# Side-chain replacements in a minibinder against a PAS domain-containing protein

The target was a PAS domain-containing protein from Alphaproteobacteria.

Target sequence: MCPLRSGALRTVTRWWTRACDEKTLPSRHHIDLNEIRRVLDRVWLVEYVVEEEAYRYRLAGEHINATFGFSLRGKYLQDVIEPHMLPTVLHRFDHVLRGPGAVHATGRVYSRVDRHREGERLILPLADDERTPTHLFGVTDYWSSNVENTNALSPPEWMEENFLSLDEVRRWHEALAADPVR

Starting minibinder: EEITVEDFKKMPLDDQDEQLEINMVAHELLAKAKKKIGEEEDGEKEYEETKKEIKEFFKKKGVLNLVD

Modelled complex:
Amino acid sequence: MCPLRSGALRTVTRWWTRACDEKTLPSRHHIDLNEIRRVLDRVWLVEYVVEEEAYRYRLAGEHINATFGFSLRGKYLQDVIEPHMLPTVLHRFDHVLRGPGAVHATGRVYSRVDRHREGERLILPLADDERTPTHLFGVTDYWSSNVENTNALSPPEWMEENFLSLDEVRRWHEALAADPVR
Amino acid sequence: EEITVEDFKKMPLDDQDEQLEINMVAHELLAKAKKKIGEEEDGEKEYEETKKEIKEFFKKKGVLNLVD
């Protein structure tokens, strides 16, 4: 069965699973704008810039930017993620790009030393040539307001994170296809 | 004349990114205005005015409209 709770995540993933088969990946040009238009504020697109060996945000919806407090567009990952978290985020992004695979998380999907926000996130690969990933297509749905971390002894970051194969994601197709389209 | 999805897909990728960003900002502005419905006396009027202004801007600038 499909574990996705967020309607936005289900909408993006329904498109993704329909746009590829066992041997191909969607490209950014295949994004069905009619299908995802209602959730555009929750999606983000990251490019792996080969010459820089680094991830760079191409686009981020305002729901994402408002959570960070600035626009992510054009910024490199290492410039917007706190240094102590960068290896963890890189590991996550590398799984999507190089597996290739997907990463699904619930809980404190936005976490800083001084604040956090709870929600759900899914990251999927896109490939310009439909085979070798070049971009990460993420969708993040925050369900709480930003919460300040007011105590250095606050509980550790709490997040359930699943590193998935693309076959696992593709198996969600039937469940997602049954969703109402509205 | 309204921009179609077909027109949009023929644009260079940087132009496509710019139009998507414009829509992402507009979508959030409308979401914020929609929250004011029922919270403020003029909330529904402000929402409709915001929606109208965005649609006029998109038409004038030739931006694909993805907000509703």

All structures and effects on binding described here were computational predictions, not measurements.

## 1. Leu66Trp

Binder Leu66, in the C-terminal loop, lay against target Leu33, Arg37 and Leu40 and formed a backbone hydrogen bond with Arg37. The candidate underperformed the starting design in silico and had no reliable pose. The indole may have been too bulky for this helical surface. The starting design remained the current lead.

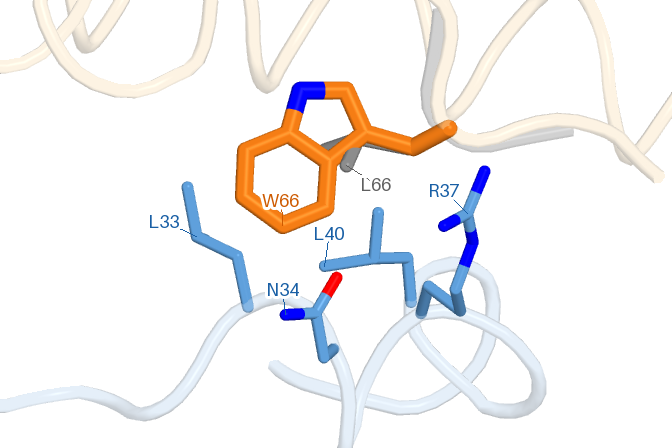
Leu66Trp laid onto the earlier pose near target Leu33, Arg37 and Leu40, with the old side chain gray, the new one orange and target residues blue. The close-ups each come from a single predicted structure, whose polar contacts are dashed; the text goes by what most predictions agree on, which may be fewer bonds.

## 2. Asp17Arg/Glu21Met/Asn23Gln

In binder helix 2, Asp17 formed salt bridges with target Arg28 and Arg58 and touched Leu59, Glu21 paired with target Arg73, and Asn23 grazed target Leu40. This combination underperformed by a wide margin in silico, and its placement was uncertain. Removing carboxylates and adding a positive charge beside arginines was a plausible cause, although no replacement was tested alone.

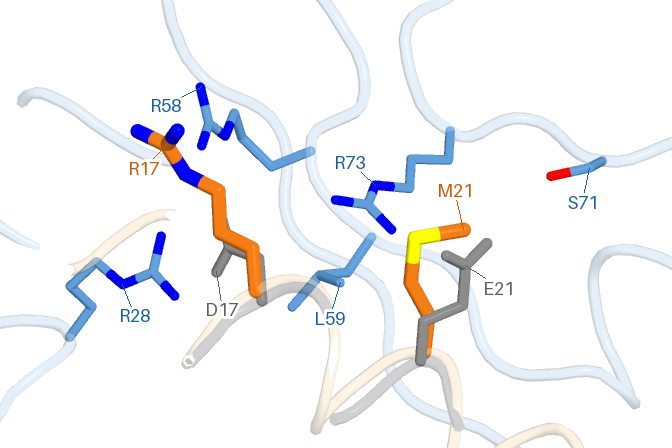
Glu21Met and Asp17Arg laid onto the earlier pose near target Arg28, Arg58 and Arg73.

## 3. Asp14Asn/Asn65Ala

Both positions lay in binder loops: Asp14 paired with target Arg58, and Asn65 made a backbone hydrogen bond to target Arg37. In silico, the candidate performed about as well as the current lead, which was retained.

Neither new residue held a steady contact, and the pose shifted. Binder Gln16 and Leu20 took over from Phe8 against target Leu33, while binder Asp17 lost its salt bridge to target Arg58 but packed against Arg28. These gains and losses may have cancelled.

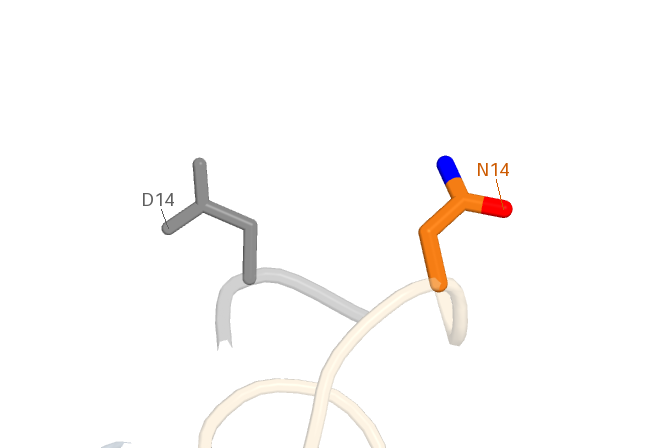
Asp14Asn, with the old binder laid onto the new pose and no target residue close enough to draw.

## 4. Asn65Leu

This replacement altered only binder Asn65, the loop residue with a backbone hydrogen bond to target Arg37. It underperformed in silico and gave no dependable pose. A backbone bond needs no particular side chain, and alanine had been tolerated in candidate 3, so the larger hydrophobic group may have disturbed the loop.

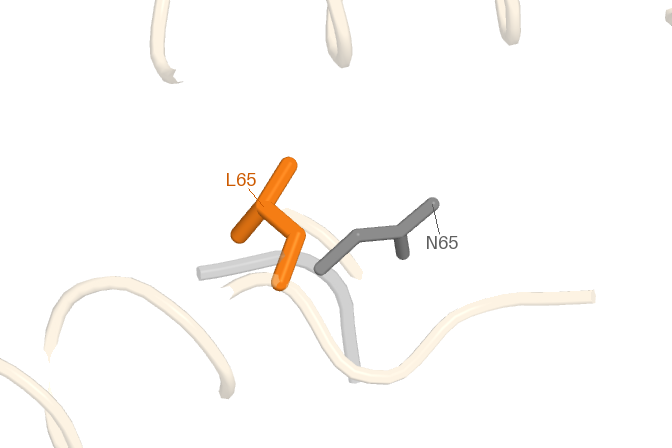
Asn65Leu, with no target residue close enough to draw.

## 5. Met24Ala/His27Met/Leu64Glu

Met24, in binder helix 2, rested on target Leu40, Leu59 and Gly61. His27 in the same helix only brushed target Arg37, as binder loop residue Leu64 did target Leu33. The candidate outperformed the starting design in silico and became the current lead.

Ala24 made only slight contact, whereas Met27 packed against target Leu40, Asp41 and Glu62, and Glu64 formed a salt bridge with target Arg37. The pose shifted: binder Gln16 replaced Phe8 against target Leu33, and binder Asp17 gained packing on target Arg28 and a hydrogen bond to His29. The smaller residue 24 may have let the helix resettle while methionine covered a hydrophobic patch and glutamate complemented a positive charge, but their contributions could not be separated.

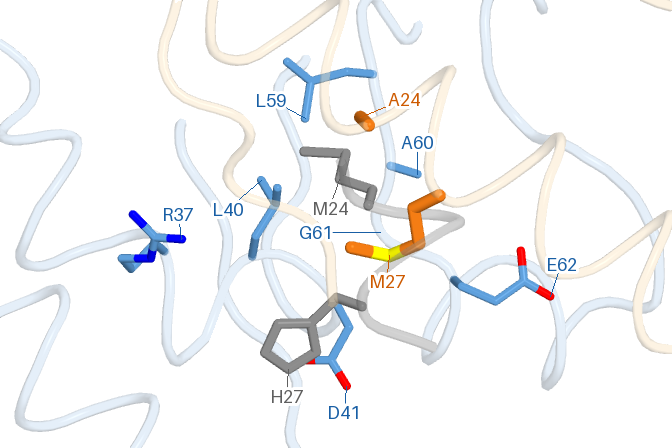
Met24Ala and His27Met near target Leu40, Asp41, Leu59 and Glu62.

## 6. Leu20Gln/Glu64His

Leu20, in binder helix 2, sat against target Leu33, Leu40 and Leu59, and binder Glu64 paired with target Arg37. Replacing both led to severe underperformance in silico, with no trustworthy pose. A polar amide among leucines, the loss of the acidic charge, or both could have been responsible.

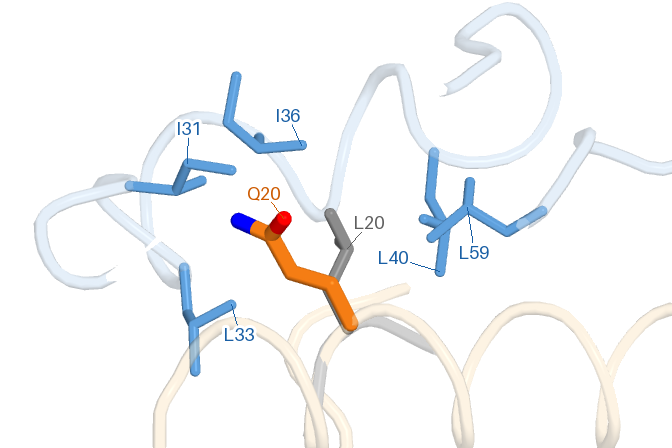
Leu20Gln laid onto the earlier pose near target Leu33, Leu40 and Leu59.

## 7. Val25Ile/Glu41Pro/Asp68Asn

Val25, in binder helix 2, contacted target Arg73. Binder loop residue Glu41 had no steady partner, and the terminal Asp68 only skimmed target Arg37. The candidate greatly underperformed the current lead in silico and could not be placed with confidence. These modest contacts did not explain the drop; proline may have strained the binder's own backbone.

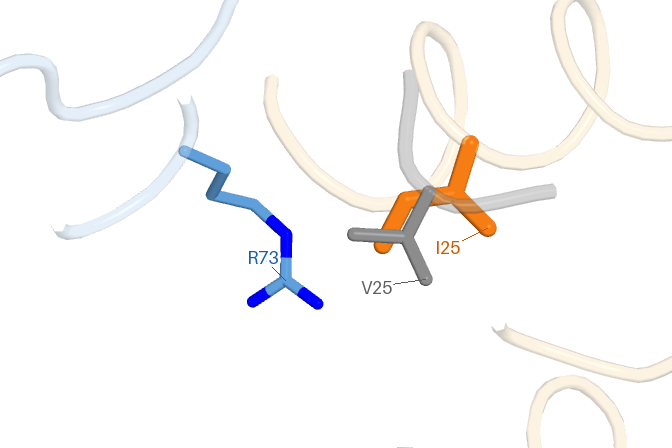
Val25Ile beside target Arg73.

## 8. Gln19Glu/Leu20Ala/Glu28Lys

Along binder helix 2, Gln19 touched target Leu33, Leu20 met target Leu33, Leu40 and Leu59, and Glu28 hydrogen-bonded to target Ser71. In silico, the result was marked underperformance and an unresolved pose. Alanine probably left the hydrophobic patch underfilled, although either charge change could also have contributed.

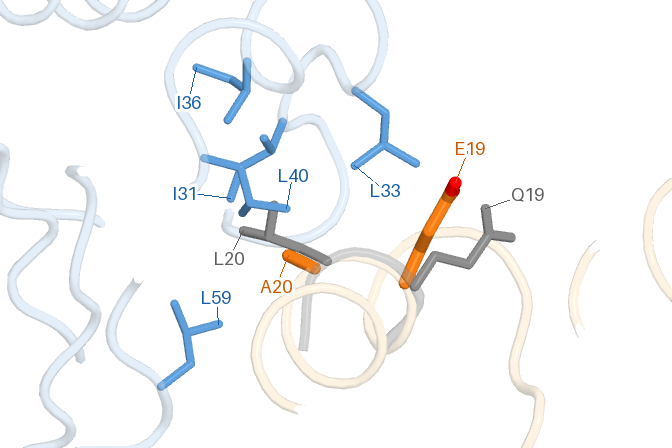
Leu20Ala and Gln19Glu laid onto the earlier pose near target Leu33, Leu40 and Leu59.

## 9. Asp15Tyr/Leu20Glu/Leu66Phe

Binder loop residue Asp15 lightly touched target His29. Binder Leu20 and Leu66 both lay on target Leu33 and Leu40, with Leu20 also reaching Leu59 and Leu66 reaching Arg37. This candidate underperformed heavily in silico, and no reliable pose emerged. Burying a carboxylate at position 20 would be costly, and a ring at position 66 may have fitted poorly, as suspected for tryptophan.

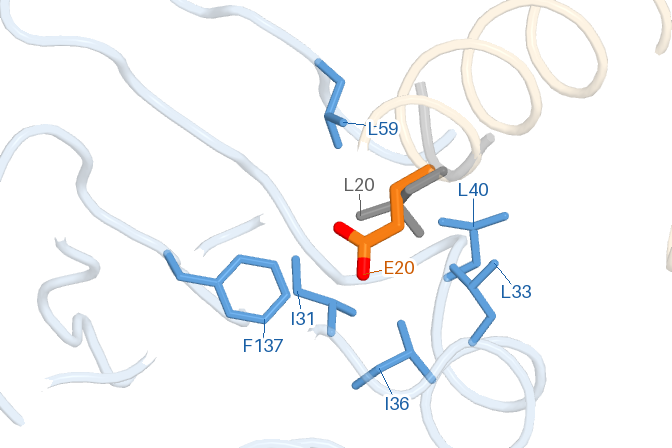
Leu20Glu laid onto the earlier pose near target Ile31, Leu33, Ile36, Leu40 and Leu59.

## 10. Gln16Asn

Gln16, near the start of binder helix 2, lay against target His29 and Leu33. Shortening it by a methylene group gave a candidate that outperformed the current lead in silico and took its place.

Asn16 kept those contacts and added hydrogen bonds to the backbone of target His29 and Ile31. Binder Leu20 left target Leu59 and gained contact with Ile31 and Ile36. The shorter side chain apparently held its amide at a suitable distance from the target loop's main chain.

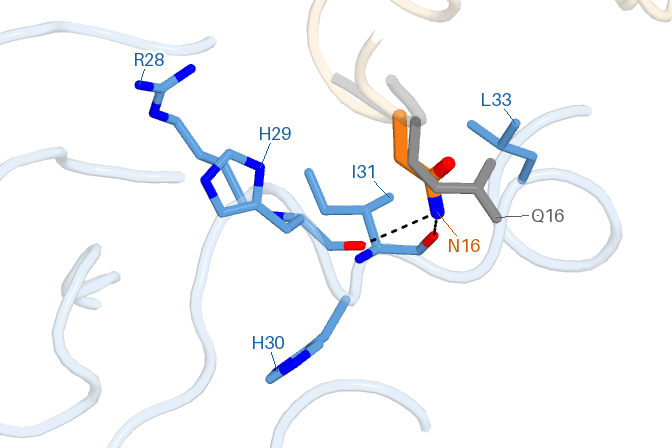
Gln16Asn near target His29, Ile31 and Leu33.

## 11. Glu48Lys

Glu48, in binder helix 3, had no steady contact with the target. Reversing its charge caused a large underperformance in silico. Lys48 was equally detached, so contacts offered no explanation. Weaker long-range attraction to the arginine-rich site or an effect on the binder's fold was possible.

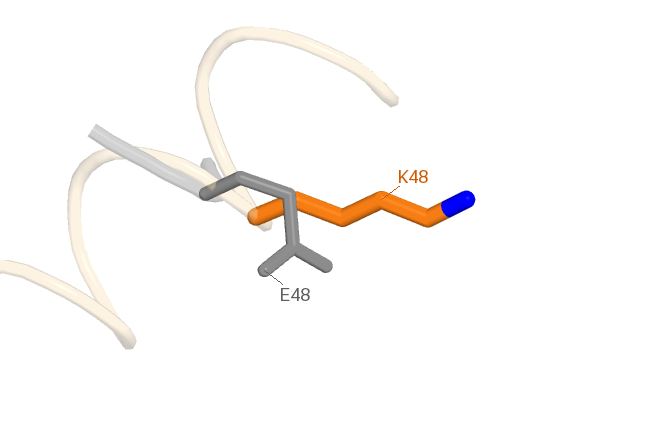
Glu48Lys, with no target residue close enough to draw.

## 12. Asp7Glu/Asn65Glu

Asp7, in binder helix 1, made no lasting target contact, while binder Asn65 had its backbone hydrogen bond to target Arg37. The pair outperformed candidate 10 in silico and was carried forward as the current lead.

Glu7 remained unengaged, and Glu65 preserved the backbone bond. Binder Glu28 gained a hydrogen bond to target Asn65, and binder Val67 settled against target Leu40. Extra negative charge near Arg37 may have suited the loop better than leucine had, but neither replacement was isolated.

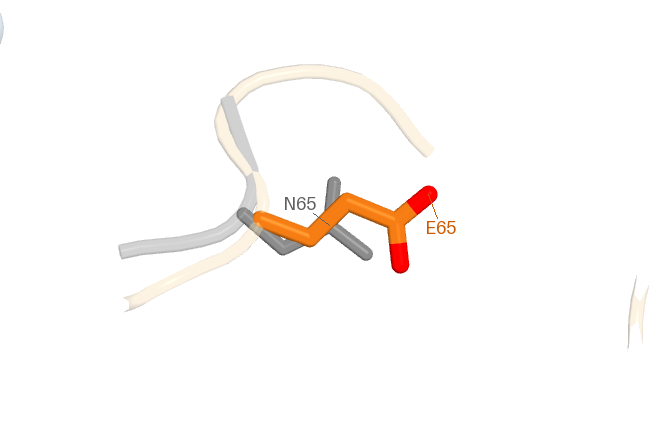
Asn65Glu, with no target residue close enough to draw.

## 13. Leu20Phe/Glu21Asp/Ala31Val

In binder helix 2, Leu20 nestled among target Ile31, Leu33, Ile36 and Leu40. Glu21 formed salt bridges with target Arg58 and Arg73 and touched Leu59, and Ala31 met target Glu62. The candidate underperformed sharply in silico, leaving its pose undetermined. Phenylalanine or valine may have crowded the interface, and aspartate may have been too short to span the arginines.

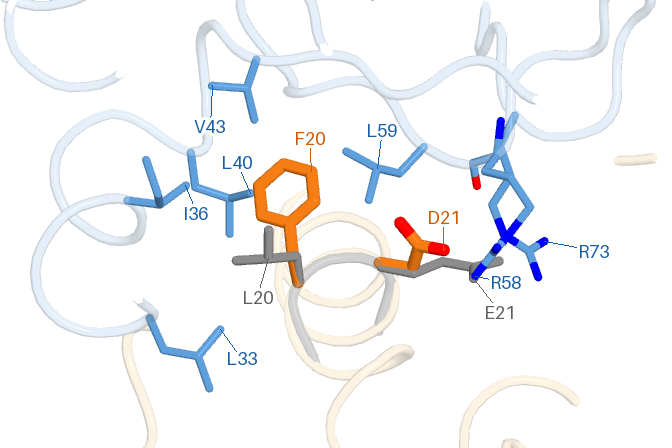
Leu20Phe and Glu21Asp laid onto the earlier pose near target Leu33, Leu40, Arg58 and Arg73.

## 14. Gln19Ile/Glu21Ile

Binder Gln19 rested on target Leu33, and binder Glu21 bridged target Arg58 and Arg73 beside Leu59. With isoleucine at both helical positions, the design underperformed substantially in silico.

Ile19 still touched Leu33, and Ile21 packed against Arg58 and Leu59, but the salt bridges were gone. Binder Met27 and Ala31 also lost contact with target Asp41 and Glu62, respectively. Together with candidates 2 and 13, this suggested that position 21 needed both the charge and the reach of glutamate.

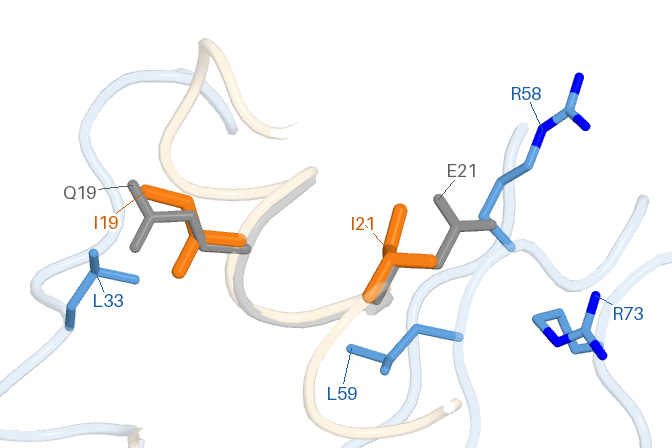
Glu21Ile and Gln19Ile near target Leu33, Arg58, Leu59 and Arg73.

## 15. Asn23Leu

Asn23, in binder helix 2, was in marginal contact with target Leu40. Leucine here strongly underperformed in silico.

Leu23 did pack against Leu40, as did binder Ala24, and binder Leu20 regained target Leu59. However, binder Glu64 lost its salt bridge to target Arg37, and binder Asn16 and Glu21 lost packing on target His29 and Arg73, respectively. The added hydrophobic contact seemed to come at the expense of more useful interactions elsewhere.

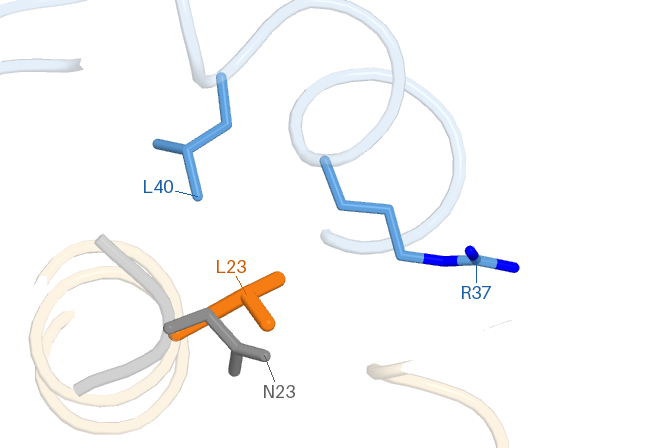
Asn23Leu near target Arg37 and Leu40.

## 16. Met11Pro/Asn16Leu/Met27Gln

Binder loop residue Met11 grazed target Arg73. Binder Asn16 lay against target His29 and Leu33 and hydrogen-bonded to the Ile31 backbone, while binder Met27 covered target Leu40 and Asp41. In silico, the candidate underperformed the current lead by far and lacked a credible pose. Leucine's side chain could not hydrogen-bond, glutamine was probably a poorer partner for Leu40, and proline may have distorted the loop.

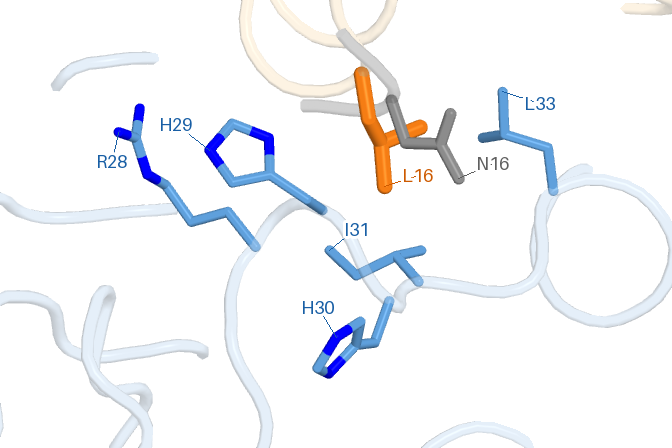
Asn16Leu near target His29, Ile31 and Leu33.

## Final design and target preferences

Candidate 12 was the best overall, carrying Asp7Glu/Gln16Asn/Met24Ala/His27Met/Leu64Glu/Asn65Glu. It far outperformed the starting design in silico, and its interface was predicted with confidence.

Final sequence: EEITVEEFKKMPLDDNDEQLEINAVAMELLAKAKKKIGEEEDGEKEYEETKKEIKEFFKKKGVEELVD

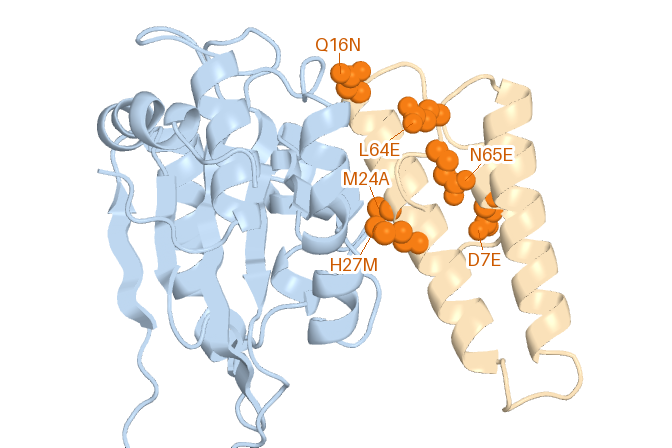
The final complex, with the target pale blue, the binder pale orange and side chains that differ from the start shown as orange spheres.

The predictions favored a binder whose helix 2 and C-terminal loop placed medium-sized, nonaromatic hydrophobic residues on the target patch of Ile31, Leu33, Ile36 and Leu40. Binder Leu20 was central, supported by Met27, Leu66 and Val67, with a small Ala24 alongside. Around this patch they favored acids: binder Asp17 for target Arg28 and Arg58, binder Glu21 for target Arg58 and Arg73, and binder Glu64 for target Arg37. Binder Asn16 supplied a short amide for the target loop's backbone, and binder Glu28 hydrogen-bonded to target Asn65 and Ser71.

Among single replacements in the binder, the predictions disfavored tryptophan at 66, leucine at 23 or 65, and lysine at 48. On the weaker evidence of combined replacements, they also argued against smaller, polar, charged or aromatic residues at 20, and against removing the acids facing the target's arginines or shortening Glu21.